Mutating a minibinder against a Cu-Zn superoxide dismutase

The target is a Cu-Zn superoxide dismutase from a Gemmatimonadaceae bacterium.

Target sequence: MQYIWRAAVALTLVGCSSAKGRSEGGMEAVERGRADVMDASGRAVGNVILLRTPHGTLLTADLTNLPAGTHAMHIHSVGKCESDFESAGEHYNPGSKSHGYKNPGGRHAGDLPNIHVRSEGNARIDLLIDDLQMQAGDAALFGGDGSSIVIHAFADDYATDPAGGSGGRIACGVVRR

Starting binder, 69 residues: QYVDLSLEEIDAYLAELDELKDVPDILAKAGREQLRKMKKAGGKKPMNRVNVEQLERVIEEGRRAKAAQ

Computed backbone of the complex, before any changes:
């Protein structure tokens, strides 16, 4: 085997391609999102920051004024926080999956690990979501209907459709660019 | 872990939460709503133990708040 043939092809076509690392879909990438989260009385709960990274979406959150305990937190498919947060719609689910990390038919792209609120009412979260796309366009996280962060009264069981048995919605924030 | 709540247990929790209606609490409201849905479904769905523990804390805290009125 001639080293020139294989070395030139591999080095030239793979290493020098201007399309290396480019997204195939061509959808507009979004670098940052933020949700200012509030409870049903309009009291500030905190913020959630979404950052686009080479390894997925980095979610960071700094939350206060929540009841102590374990709560579900999800991304919902409508960027509205009205009507006791029913306006936020269902979990963000462009892949038409079932609910939950433990469900073989899961998960919604908007399904996230539970948060754990301290006795003082605060929580700090860092979370890498390796399969969440920071994109604009139809059915995208920053698409026409928008999206929202919703915190539930109770914990997600990670398995039960449609929301993990997590109960009512106690806080909500619209995701904005 | 899950806990199977009988219809009797669901009714007992609802009775306790109903006695606390005059104490504003967002988790008590959410708990009443979830328990009513479970009752309407015939009590056939188990509840996550973490959520049962949270509900019991909500009831205990509500009793303390009512006693402080």
């Amino acid at each position: 085997m001639q080293y020139i043939w294989r070395a030139a092809v591999a080095l030239t076509l793979v290493g020098c391609s201007s399309a290396k690392g480019r997204s195939e879909g061509g959808m507009e990438a979004v670098e940052r999102g933020r949700a200012d989260v509030m409870d049903a009385s309009g009291r500030a709960v905190g913020n959630v920051i979404l950052l686009r990274t080479p390894h997925g979406t980095l979610l960071t959150a700094d939350l206060t004024n929540l009841p102590a305990g374990t709560h579900a937190m999800h991304i919902h498919s409508v960027g509205k926080c009205e009507s006791d947060f029913e306006s936020a719609g269902e979990h963000y689910n462009p892949g038409s999956k079932s609910h939950g990390y433990k469900n073989p038919g899961g998960r919604h792209a908007g399904d996230l690990p539970n948060i754990h609120v301290r006795s003082e009412g605060n929580a700090r979260i860092d979370l890498l979501i390796d399969d969440l796309q920071m994109q604009a366009g139809d059915a995208a996280l920053f698409g026409g209907d928008g999206s929202s962060i919703v915190i539930h009264a109770f914990a997600d069981d990670y398995a039960t459709d449609p929301a993990g048995g997590s109960g009512g919605r106690i806080a909500c924030g619209v995701v904005r660019r | 872990q899950y806990v199977d709540l009988s219809l009797e247990e669901i009714d007992a929790y609802l009775a306790e939460l109903d006695e606390l209606k005059d104490v504003p609490d967002i988790l008590a409201k959410a708990g009443r709503e979830q328990l009513r849905k479970m009752k309407k479904a015939g009590g056939k769905k188990p509840m996550n133990r973490v959520n049962v523990e949270q509900l019991e804390r909500v009831i205990e805290e509500g009793r303390r708040a009512k006693a402080a009125q």

The site is mostly loop, comprising target residues P67 to H71, A153 to T160 and G165 to R169, with I170 on an adjoining strand. It offers nonpolar surface, exposed backbone and a pair of aspartates. The binder meets it with its first strand and its second and third helices. All structures and binding effects here are computed, and none is measured.

Mutations are always in the binder, and each mutant is compared with the baseline, the best design up to that point.

The first mutant is L27→P. In helix 2, L27 rests against target P67, H71 and A153. The mutant is predicted to bind less tightly than the baseline. No reliable pose emerges. Proline probably both strains the helix and removes the leucine's reach into this patch.

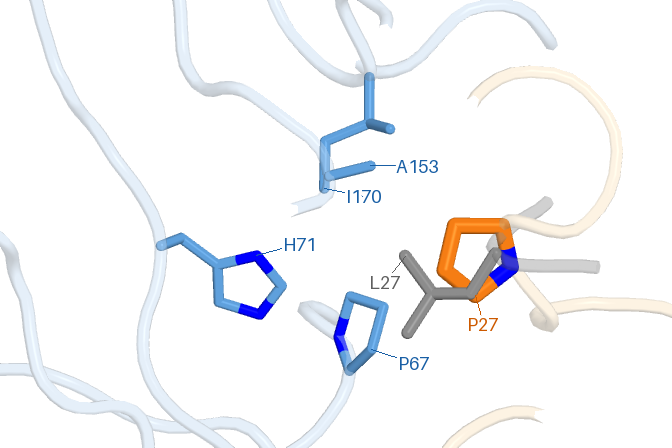
L27→P beside target P67, H71, A153 and I170, with the old side chain gray, the new one orange and the target's residues blue. The close-ups each come from a single predicted structure, whose polar contacts are dashed; the text follows the consensus of the predictions, so the two can differ.

L27→T replaces the same leucine with a small, polar, beta-branched residue. The predicted effect on target engagement is a reduction, and the complex cannot be placed with confidence. Threonine is likely too short and polar to cover the surface that leucine covers.

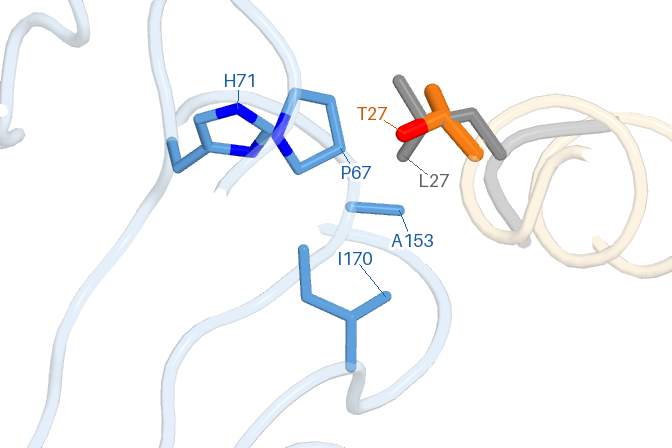
L27→T with target P67, H71, A153 and I170.

Next comes N48→Y in strand 2, where the asparagine only grazes target A155, D156 and D157. Predicted binding improves greatly. Y48 lies against all of these residues, so its broad ring seems to turn a near miss into real packing, while its hydroxyl should tolerate the acidic surroundings. The baseline now includes Y48.

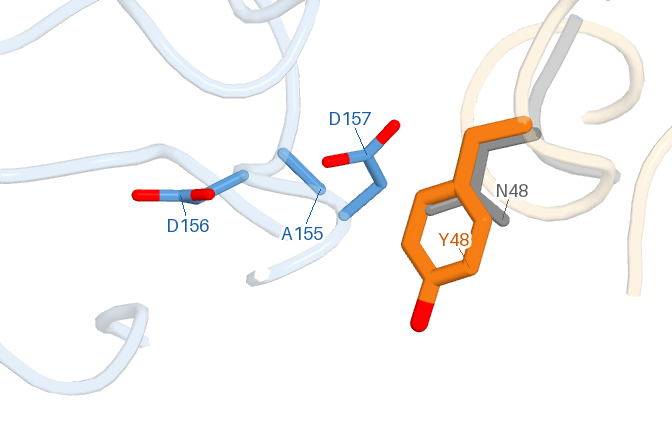
N48→Y with target A155, D156 and D157.

Q54→M alters a helix 3 glutamine that hydrogen-bonds to the backbone of target A68 and leans on F154. With this mutation, the modelled binder holds the target far less firmly and has no dependable pose. Methionine has similar length but no amide, which points to the hydrogen bond as the missing piece.

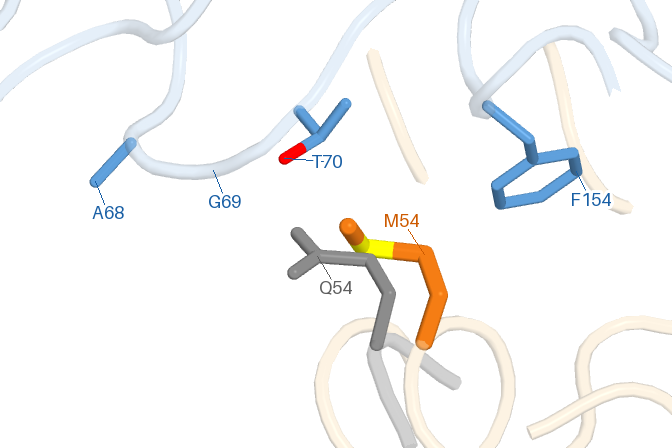
Q54→M with target A68, G69, T70 and F154.

N51→S shortens another helix 3 residue, which packs against target F154 and A155 and hydrogen-bonds to the backbone of A155 and G165. Once serine is introduced, the predicted interaction weakens sharply, leaving the pose uncertain. Serine can form hydrogen bonds, but probably cannot span these backbone groups as the asparagine amide does.

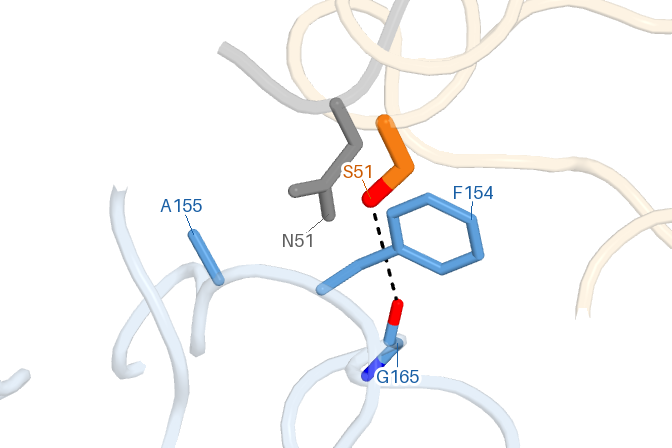
N51→S with target F154, A155 and G165.

Q54→L puts a branched hydrocarbon in place of the glutamine that engages target A68 and F154. Per the model, this probably impairs recognition severely. There is no convincing pose. As with methionine, a nonpolar side chain that might suit F154 apparently cannot make up for the bond to A68.

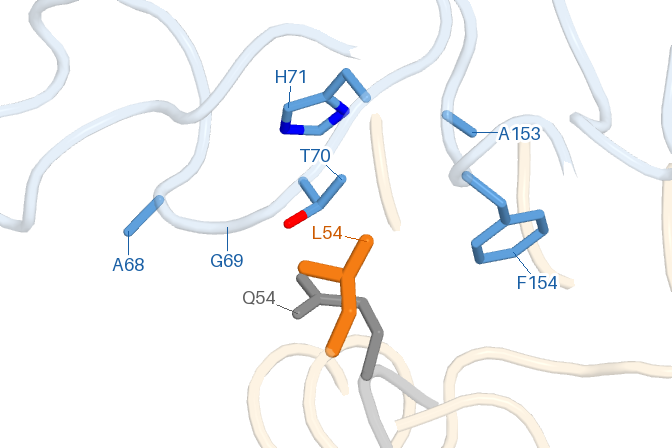
Q54→L with target A68, G69, T70, H71, A153 and F154.

A30→L enlarges a helix 2 alanine that only brushes target A153 and F154. The mutant is predicted to bind far less tightly than the baseline. Without a trustworthy pose the cause is unclear, though leucine's branched shape may fit this space poorly.

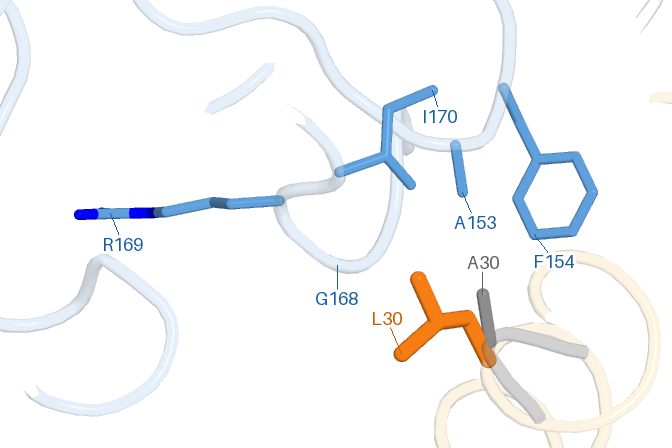
A30→L with target A153, F154, G168, R169 and I170.

L27→F sets an aromatic ring where leucine meets target P67, H71 and A153. The computed effect on engagement is a large reduction, with no settled pose. Taken with proline and threonine, this suggests that the patch selects for leucine's size and shape as well as its nonpolar character.

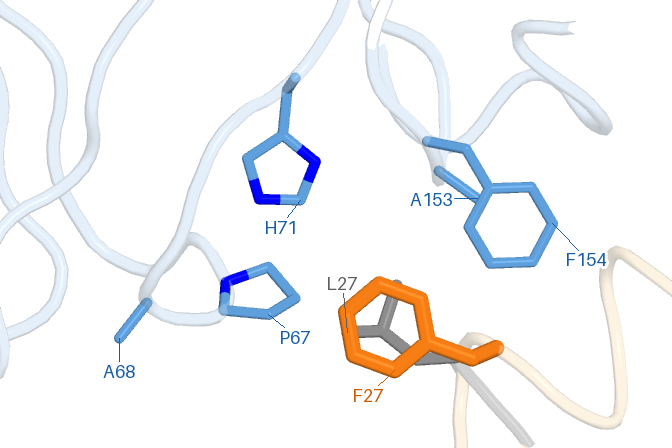
L27→F with target P67, A68, H71, A153 and F154.

R36→Q removes a positive charge from a helix 2 position that has no persistent contact with the target. Predicted binding improves. Q36 makes no lasting contact either, and binder N51 loses its hydrogen bond to target G165, so the contacts do not explain the gain. Q36 joins Y48 in the baseline.

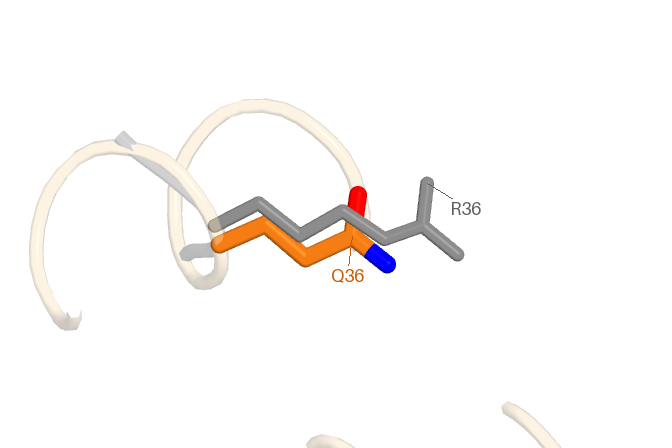
R36→Q, with no target residue near enough to draw.

Y2→W changes the strand 1 tyrosine that packs against target D157 and hydrogen-bonds to it. With tryptophan, the modelled binder holds the target much less firmly. W2 still lies on D157 and also reaches A159, but the hydrogen bond is gone. The tyrosine hydroxyl, a good donor to a carboxylate, appears to be worth more than extra ring surface.

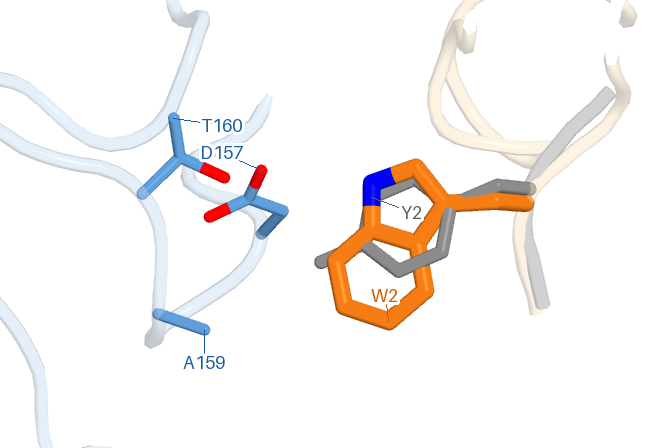
Y2→W with target D157, A159 and T160.

N51→S now comes up on the updated baseline, where N51 packs against target F154 and A155 and bonds to the backbone of A155 alone. Once it is introduced, the predicted interaction weakens greatly and again lacks a credible pose. Even without the G165 bond, asparagine seems to supply reach and packing that serine cannot.

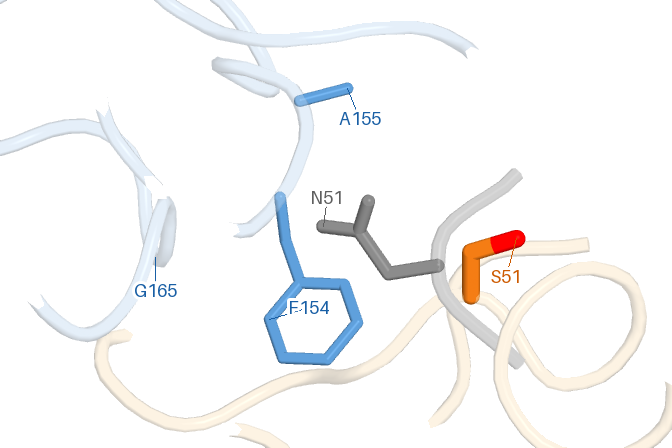
N51→S laid onto the earlier design's pose, with target F154, A155 and G165.

N51→F swaps that same asparagine, with its hold on target F154 and A155, for a large nonpolar ring. Per the model, recognition is probably badly impaired. F51 touches F154 but loses both the packing and the bond with A155. Elsewhere, binder V50 picks up A155, Y2 shifts its hydrogen bond to the backbone of D157, and Q34 loses a bond that it makes in the baseline to the G165 backbone. With serine also disfavored, the position appears to need an amide of the right length.

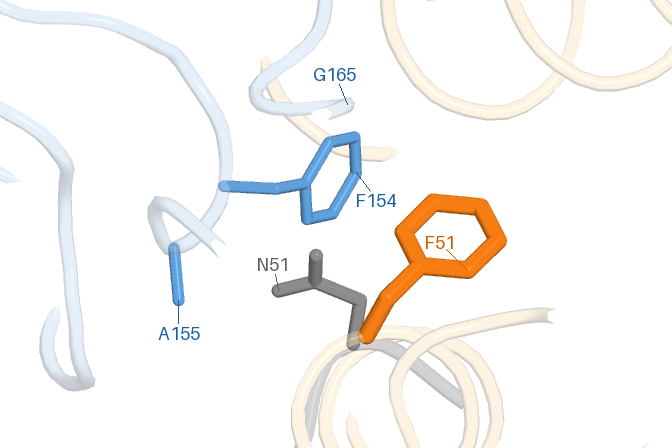
N51→F with target F154, A155 and G165.

G31→F adds a side chain to a helix 2 glycine that sits at the margin of contact with target F154. The mutant is predicted to bind far less tightly than the baseline. F31 does pack against F154, but the binder shifts. Its A30 and Q34 settle on F154 and its I26 on P67, while Y2 loses D157 altogether and Q34 loses its bond to G165. The ring probably acts as a wedge, creating local packing at the expense of polar anchors.

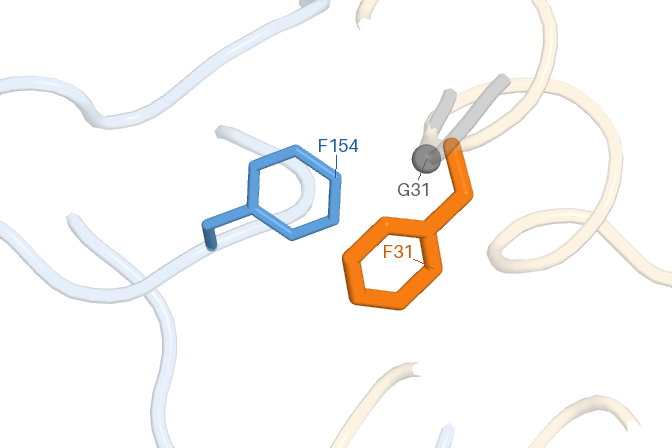
G31→F with target F154.

Y48→P replaces the tyrosine lying along target A155, D156 and D157. The predicted effect on engagement is a steep reduction. P48 keeps only the D157 contact. Proline's small ring likely cannot cover the loop, and it may also distort the binder's strand.

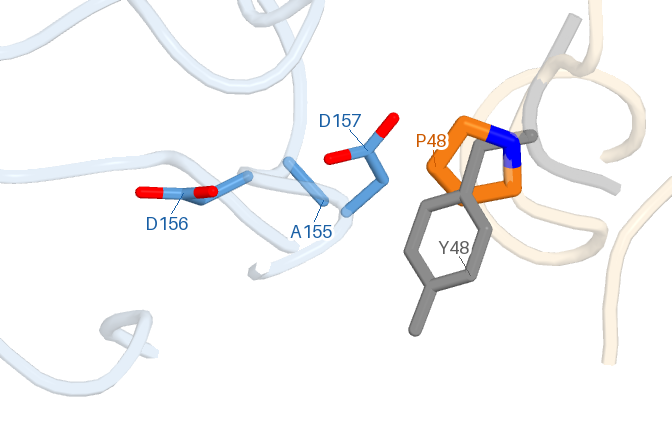
Y48→P with target A155, D156 and D157.

A30→H places an imidazole where alanine just skims target A153 and F154. Predicted binding improves. H30 packs against A153 and G168, and binder N51 regains its bond to the G165 backbone, although I26 loses touch with target I170. A compact, flat, polar ring may fit along this loop in a way that leucine does not. H30 is carried forward with Q36 and Y48.

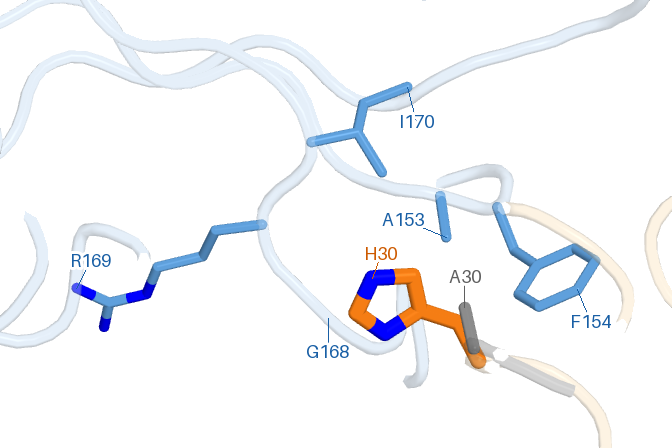
A30→H with target A153, F154, G168, R169 and I170.

Y48→L offers an aliphatic side chain in place of the ring on target A155, D156 and D157. With leucine, the modelled binder holds the target far less firmly, and its placement is unreliable. Asparagine, proline and leucine all fall short of tyrosine, which suggests that this acidic stretch suits a broad, flat side chain with a polar tip.

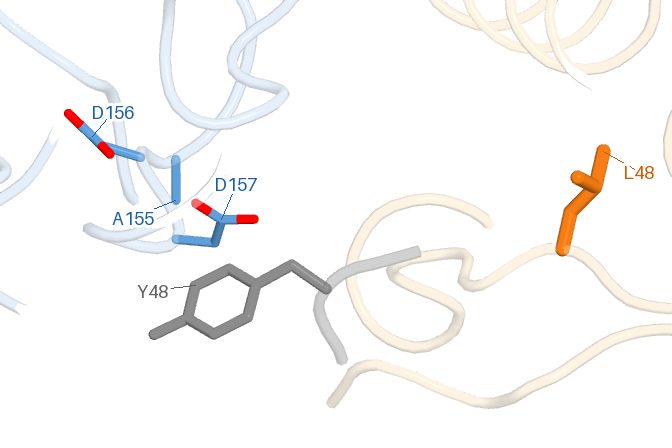
Y48→L laid onto the earlier design's pose, with target A155, D156 and D157.

H30→Y lengthens the aromatic side chain that sits against target A153 and G168. Once tyrosine is introduced, the predicted interaction weakens drastically, and no well-defined pose remains. A ring alone is evidently not enough. The space plausibly accepts histidine but is too short for tyrosine and the wrong shape or polarity for leucine.

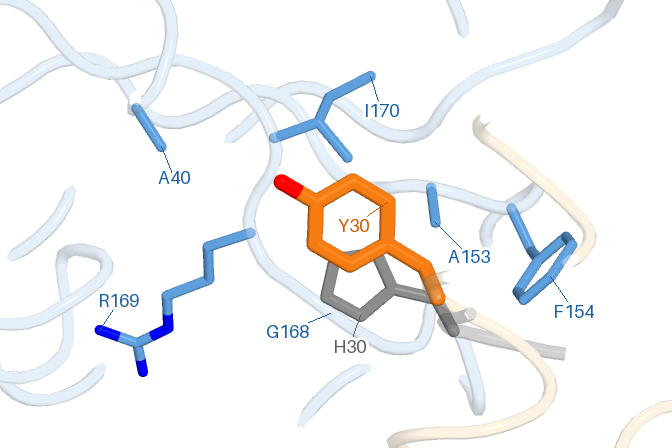
H30→Y with target A40, A153, F154, G168, R169 and I170.

G31→Y puts a hydroxyl-bearing ring on the glycine at the edge of target F154. Per the model, recognition probably suffers greatly. The pose is unresolved, but the result agrees with phenylalanine at this position and suggests that the helix passes too close to F154 for a bulky residue.

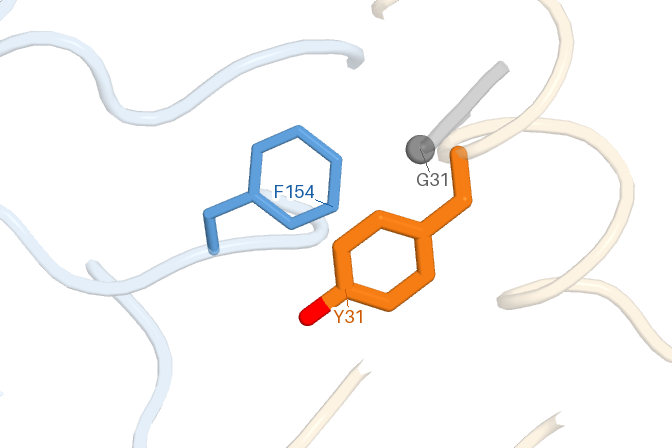
G31→Y with target F154.

The best design overall combines N48→Y, R36→Q and A30→H. It is predicted to bind far better than the starting binder, and its interface is modelled with confidence.

Final sequence: QYVDLSLEEIDAYLAELDELKDVPDILAKHGREQLQKMKKAGGKKPMYRVNVEQLERVIEEGRRAKAAQ

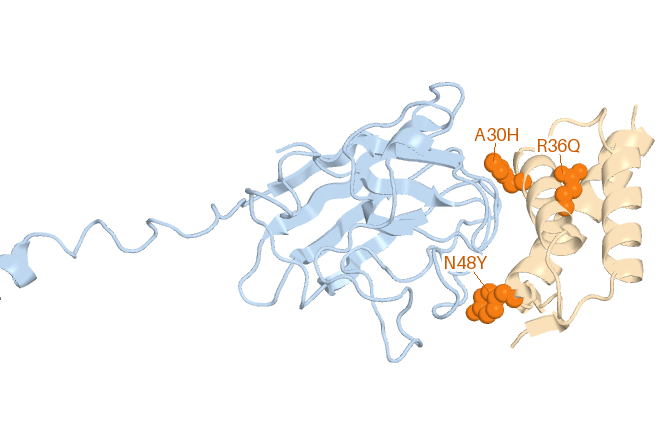
The whole final complex, with the target pale blue, the binder pale orange and the side chains that differ from the start as orange spheres.

Against this target, the predictions favor polar anchors surrounded by closely fitted packing. In binder helix 3, they favor amides that reach the target's backbone while resting on its F154, namely N51 for A155 and G165, and Q54 for A68. Binder Q34 also bonds to the G165 backbone and V50 packs against T70, though neither is tested by mutation. The target's acidic loop is best served by tyrosines, with Y2 hydrogen-bonding to D157 and Y48 lying along A155 to D157. In helix 2, leucine is preferred at 27 for the target's P67, H71 and A153, histidine at 30 for A153 and G168, and glycine over large rings at 31. Glutamine is favored over arginine at 36, for no reason visible in the contacts.

The predictions argue against making 51 or 54 nonpolar, shortening 51, or giving up either tyrosine. They also disfavor proline, threonine or phenylalanine at 27, leucine or tyrosine at 30, and aromatic bulk at 31. Added size helps in these models only where it fits the loops and leaves the polar anchors in place.